# Fitting a helical minibinder to a mixed nonpolar and charged surface

A surface made largely of β-strands poses a chemical problem when nonpolar and charged side chains lie close together: a binder has to cover the first kind without stranding the second away from water or a partner. This site, on a bacterial DUF5675 domain-containing protein, presented such a mixture to a 94-residue helical minibinder.

Target sequence: MNFIRVIIARRYEIHQTPGSLYVFDHDRAIANVKTLELPWLNNIRRESCIPPGTYDCERFDHPRMGQCWLLNDVPDRSEIMIHAGNFASGKKVDIEGCIMPGLRFIDINLDGNLDVADSVKAMNILRAILPDKFKLTIL

Starting binder sequence: SAQEAALRELKRILRQILPNIAQDIIATSFPERARLYRDVTDEDIAELVRQAIEAARRKHGNFDLTNPAEFNRALILVHAELMRLADEFAARNQ

All structures and binding effects here are model predictions, and experiments might show something different.

In the starting model, binder helix 1 ran from target D27, past target F24 and Y22, to target K34 and F105, while helix 4 met target R5, T137 and L139. Each variant was compared with the parent sequence, meaning the best design up to that point. Residues belong to the binder unless marked as the target's.

## 1. I13Y

With I13Y introduced, the predicted affinity of the binder for the target fell. I13, on helix 1, had rested against target F24 and D27. Tyrosine kept both contacts, reached target R5 and I7, and hydrogen-bonded to the backbone of target H26. However, the salt bridge from E9 to target R5 disappeared, so accommodating the larger ring may have cost more than its new contacts repaid.

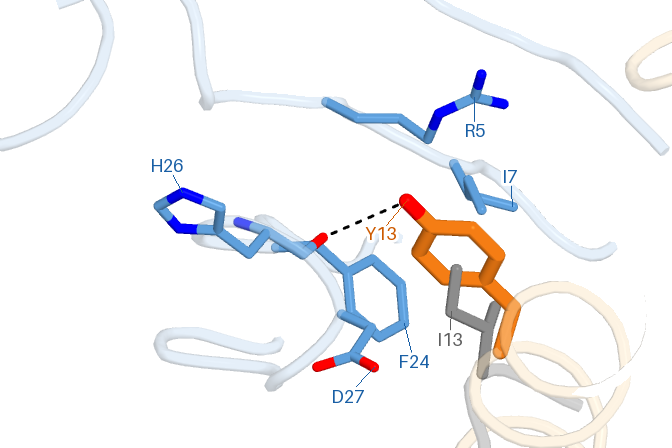
I13Y, with the old side chain in gray, the new one in orange, and target R5, I7, F24, H26 and D27 in blue. The close-ups each come from a single predicted structure, whose polar contacts are dashed; the text goes by what most predictions agree on, which may be fewer bonds.

## 2. I17Q/I25L

The I17Q/I25L variant was predicted to leave the binder far less able to bind the target. On helix 1, I17 had lain against target Y22 and F24, and I25 against target R11, P18 and G19. The variant could not be placed reliably on the target. A polar amide plausibly suited the aromatic patch poorly, although the altered branching at position 25 may also have contributed.

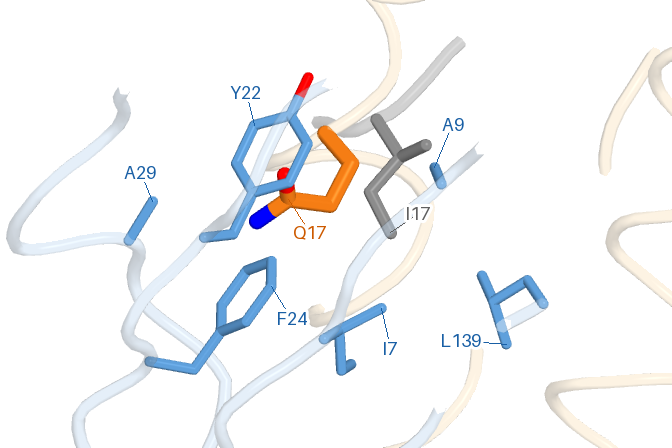
I17Q laid onto the parent's pose, near target I7, A9, Y22 and F24.

## 3. Q16Y

Checked in silico, Q16Y looked like a wash. Q16, on helix 1, had touched target F24 and hydrogen-bonded to the backbone of target D27 and A29. Tyrosine gave up those bonds and lay against target Y22, F24 and A29. The added packing seemed to offset the lost polar contacts, and Q16 was kept.

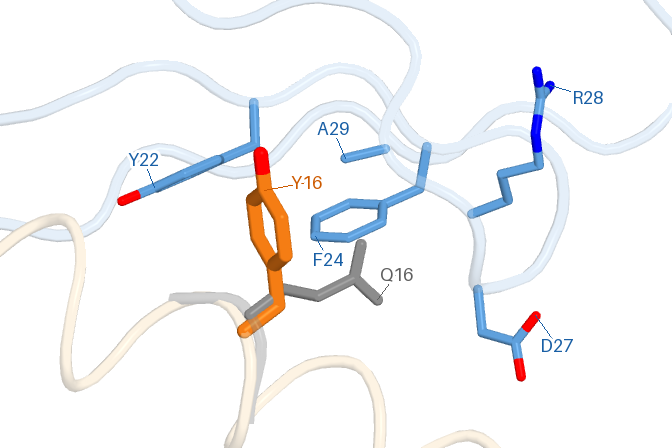
Q16Y beside target Y22, F24, D27 and A29.

## 4. R12A/D24H/F71D/H79A

The binder bearing R12A/D24H/F71D/H79A was predicted to underperform the parent sequence by a wide margin. On helix 1, R12 and D24 had formed salt bridges with target D27 and K34, respectively. On helix 4, F71 had leaned on target R5, and H79 on target L139. No dependable bound arrangement emerged. Removing charge pairs from one helix and rings from the other probably weakened both, but no single mutation could be blamed.

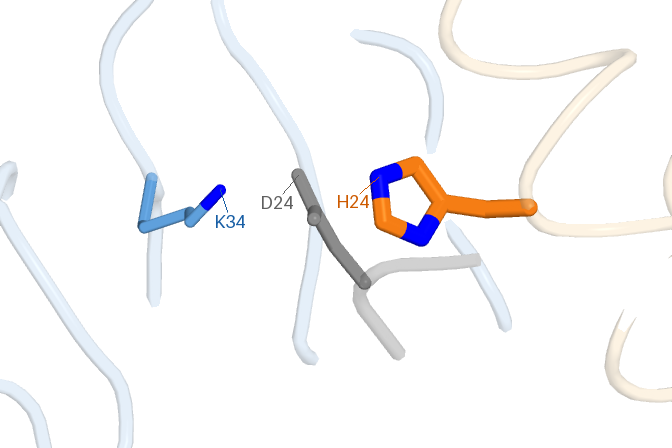
D24H laid onto the parent's pose, beside target K34.

## 5. P68E/N72L

All told, the P68E/N72L variant was computed to bind the target more strongly. P68, on helix 4, had made no lasting target contact, whereas glutamate reached target F3 and formed a salt bridge with target R5. Position 72 only grazed target R5, T54 and T137, before and after. The new charge pair was the most visible explanation, although the mutations were not tested separately. Both entered the parent sequence.

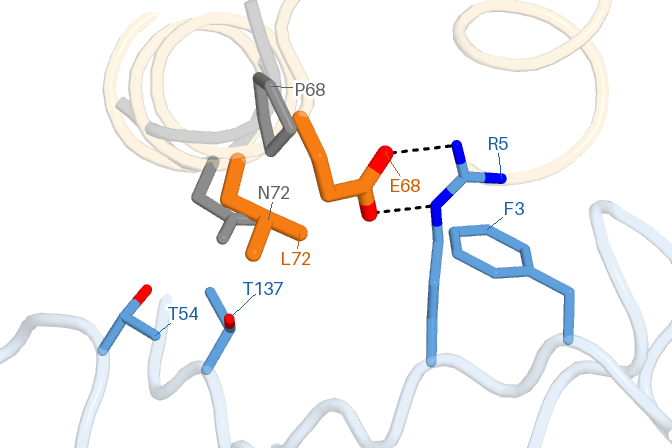
P68E and N72L with target F3, R5, T54 and T137.

## 6. N20D

With N20D introduced, the modelled affinity held steady. N20, on helix 1, had sat against target Y22. Aspartate kept that contact and added hydrogen bonds to target S20 and Y22 and a salt bridge with target K34. A carboxylate must shed tightly held water to make such bonds, which may have cancelled their benefit. The mutation was not adopted here.

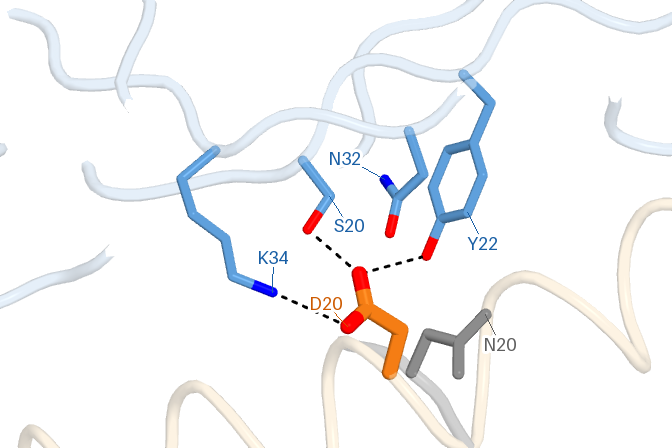
N20D among target S20, Y22, N32 and K34.

## 7. R12S

The R12S variant was expected to leave the binder just as able to bind the target. Serine replaced the salt bridge to target D27 with a hydrogen bond, while nearby Q16 lost its contacts with target F24 and A29. This suggested that a positive charge at position 12 was dispensable when a polar contact remained. The parent sequence kept R12.

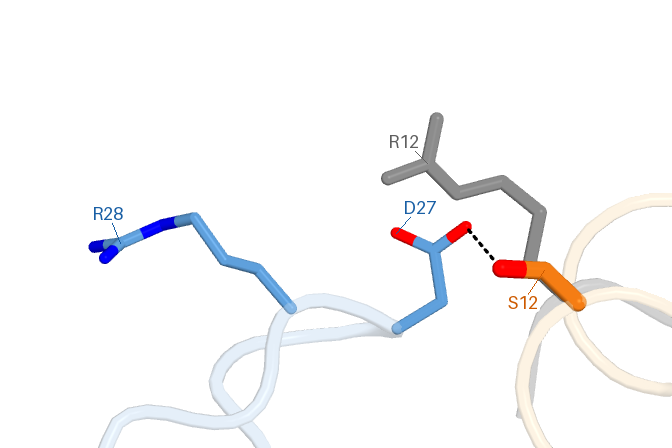
R12S next to target D27 and R28.

## 8. I21T

Assessed computationally, I21T looked like an upgrade. I21, on helix 1, had touched target A9, but the smaller, more polar threonine had no persistent target partner. D24 gained a contact with target F105, while I25 drew away from target P18, G19 and F105. The helix may have settled differently, but these contacts did not explain the gain. T21 was carried forward alongside E68 and L72.

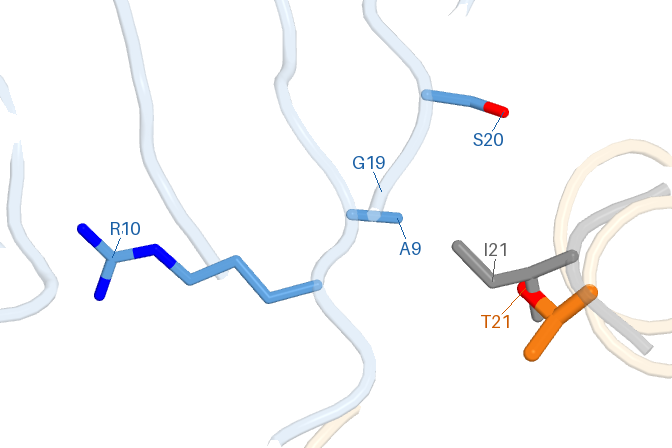
I21T near target A9, R10, G19 and S20.

## 9. E9F/I13T/I17Y/E68D

The binder bearing E9F/I13T/I17Y/E68D fell far short of the parent sequence in the predictions. E9 and E68 had both paired with target R5, while I13 and I17 shared target F24. The model found no trustworthy placement for the variant. Removing one acid, shortening the other and reshaping two nonpolar contacts could each have done harm.

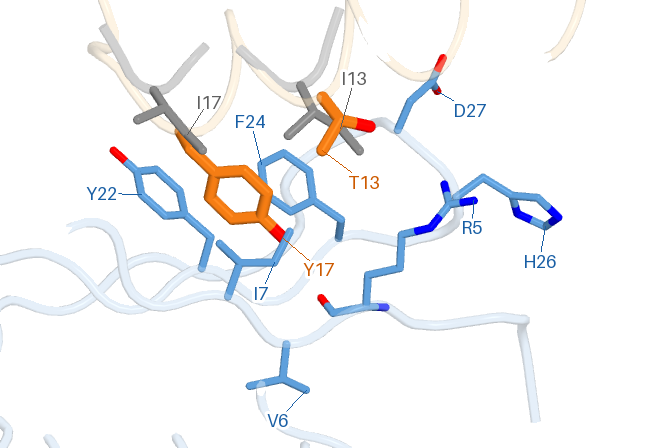
I13T and I17Y laid onto the parent's pose, near target R5, I7, Y22, F24 and D27.

## 10. D39P

Overall, the D39P variant was predicted to bind more weakly. Neither residue at this loop position held a contact with the target. Even so, N20 lost the hydrogen bonds to target S20 and Y22 that it made in the current parent sequence, and D24 left target F105. Proline restricts the backbone, so a change in the loop may have been passed on to helix 1.

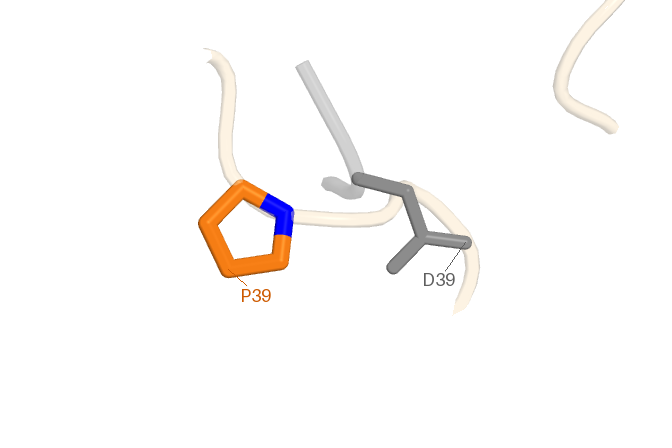
D39P, with no target residue close enough to be drawn.

## 11. N20S/E68Q/L72M/I76M

With N20S/E68Q/L72M/I76M introduced, the computed affinity dropped. On helix 4, M72 extended its packing from target T137 to target R5 and I7, and M76 added target P52. Serine at position 20 bonded to target Y22 and N32 in place of target Y22 and S20. Neutral Q68 offered target R5 a hydrogen bond where there had been a salt bridge. The wider packing perhaps could not repay the lost charge pair and the cost of ordering flexible methionines.

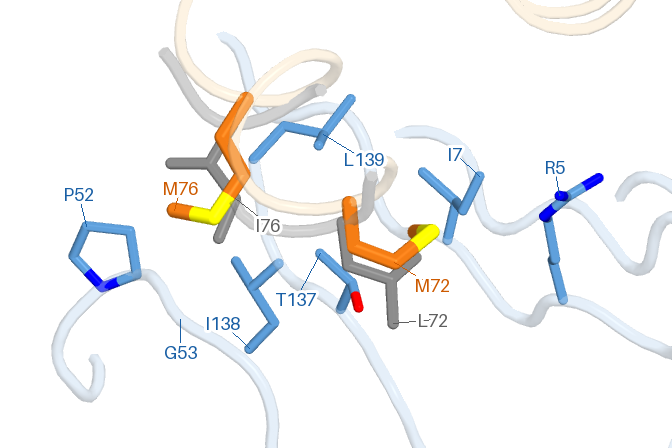
L72M and I76M with target R5, I7, P52, G53, T137 and L139.

## 12. L10F/H79A

The L10F/H79A variant was predicted to leave the binder much less able to bind. L10, on helix 1, had no regular target partner, while H79 had covered target L139. Without a credible model of the complex, the cause remained uncertain. Phenylalanine might have disturbed the binder's own packing, and alanine was probably too short to replace the histidine ring. Variant 4 had also contained H79A, but neither variant isolated it.

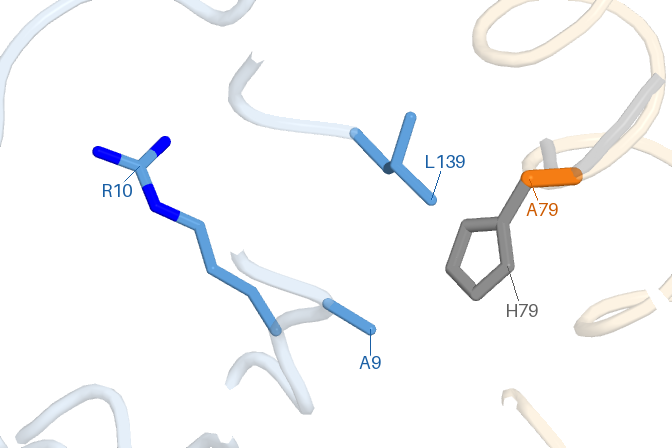
H79A laid onto the parent's pose, near target A9, R10 and L139.

## 13. E9K/R12H/I25F/E68N

In silico, E9K/R12H/I25F/E68N looked like a severe downgrade. F25 kept the contact with target R11 and added target P18 and F105, while H12 exchanged the salt bridge to target D27 for hydrogen bonds. K9 and N68 still touched the target, but both salt bridges to target R5 were gone, as were the hydrogen bonds from N20. Since variant 7 had tolerated losing the charge at position 12, depriving target R5 of its acidic partners seemed the likelier cause.

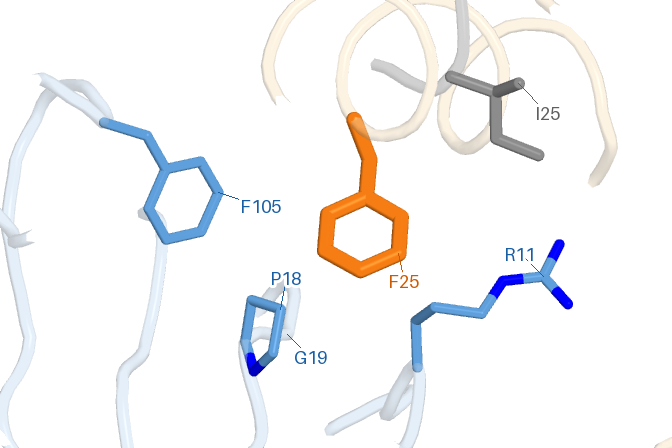
I25F with target R11, P18, G19 and F105, the old binder laid onto the new pose.

## 14. N20D

The binder bearing N20D, now alongside T21, underperformed the parent sequence in the model. Aspartate again formed a salt bridge with target K34, but this time asparagine had already supplied the hydrogen bonds to target S20 and Y22. Meanwhile D24, L72 and I76 lost contact with target F105, T137 and L139, respectively, although M83 reached target R11. Compared with variant 6, the same mutation apparently had less to add and more to disturb.

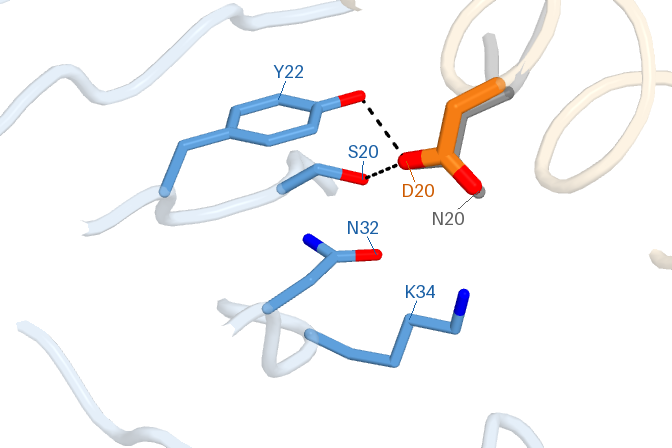
N20D facing target S20, Y22, N32 and K34.

## 15. I17W/T28F/E68Q/F71W

Taken as a whole, the I17W/T28F/E68Q/F71W variant was expected to bind far more weakly. I17 had fitted against target A9, Y22 and F24. T28 had hydrogen-bonded to target R11 and touched target F105 and L114, while E68 and F71 both engaged target R5. The variant's position on the target was too uncertain to interpret. Larger rings may have crowded the interface, compounding the loss of a hydroxyl and a negative charge.

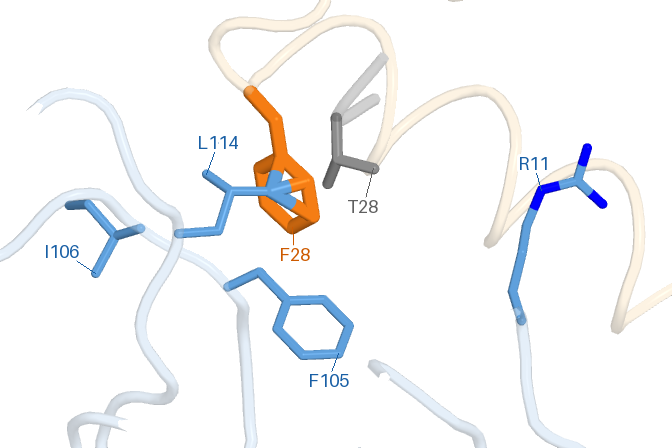
T28F near target R11, F105, I106 and L114.

## 16. R12K/E68K

With R12K/E68K introduced, the predicted affinity fell sharply. K12 preserved the salt bridge with target D27, whereas K68 lost hold of both target F3 and R5. Neighboring L72 also slipped off target T137. Because the conservative mutation kept its contacts, the charge reversal was the more probable cause: lysine would be repelled by the arginine that glutamate had attracted.

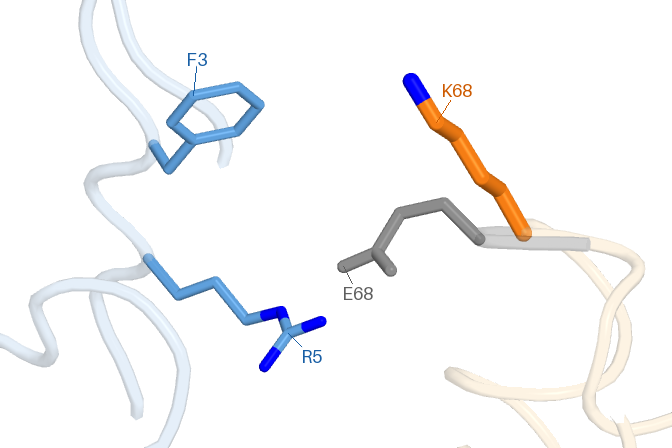
E68K beside target F3 and R5.

## 17. A5E/N20D/A22I/F30G

The A5E/N20D/A22I/F30G variant was predicted to leave the binder better able to bind the target. D20 kept the hydrogen bonds to target S20 and Y22, added one to target N32, and paired with target K34. Positions 5 and 22 on helix 1 and position 30 in a loop made no sustained target contact before or after. N20D alone had been unfavorable in this parent sequence, so one or more of its companions presumably helped, perhaps by adjusting the binder's own structure. All four mutations were kept.

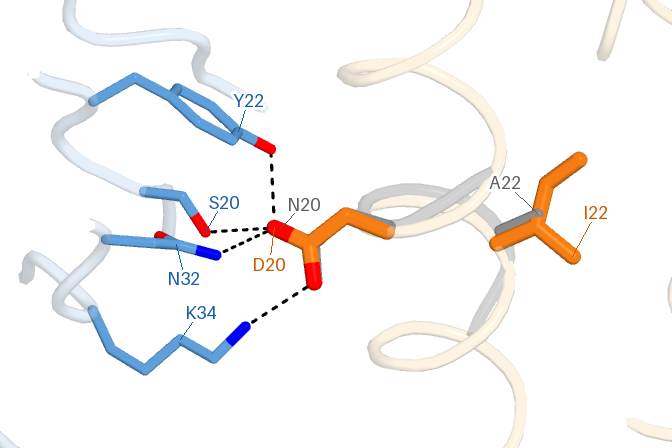
N20D and A22I with target S20, Y22, N32 and K34.

## The resulting design

Variant 17 was the best design overall. It carried A5E/N20D/I21T/A22I/F30G/P68E/N72L and was predicted to bind far better than the starting sequence, through a confidently modelled interface.

Final binder sequence: SAQEEALRELKRILRQILPDTIQDIIATSGPERARLYRDVTDEDIAELVRQAIEAARRKHGNFDLTNEAEFLRALILVHAELMRLADEFAARNQ

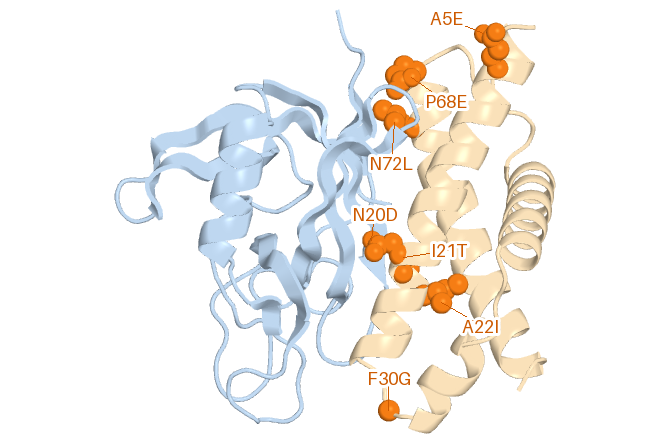
The whole final complex, with the target in pale blue, the binder in pale orange and the side chains that differ from the start as orange spheres.

## What this target wanted from a binder

The predictions favored glutamates at positions 9 and 68, both paired with target R5. Every variant that replaced E68 fared worse, although each carried other mutations too. They also favored isoleucines at positions 13 and 17 against the patch around target F24. On helix 4, the preferred design placed F71 against target R5, with nonpolar L72, L75 and I76 and the ring of H79 covering target I7, T137 and L139.

Among the other polar contacts, D24 paired with target K34, and T28 bonded to target R11. Position 12 tolerated serine and position 16 tyrosine, while threonine was preferred to isoleucine at position 21. Aspartate at position 20 suited the polar cluster around target K34, but its value depended on the rest of the binder.

The predictions argued against tyrosine at position 13 and proline at position 39. Less directly, because the evidence came from combined mutations, they disfavored a positive charge facing target R5, a polar or bulky aromatic residue at position 17, and alanine in place of H79. Extra packing tended not to pay when it came at the expense of a salt bridge to target R5.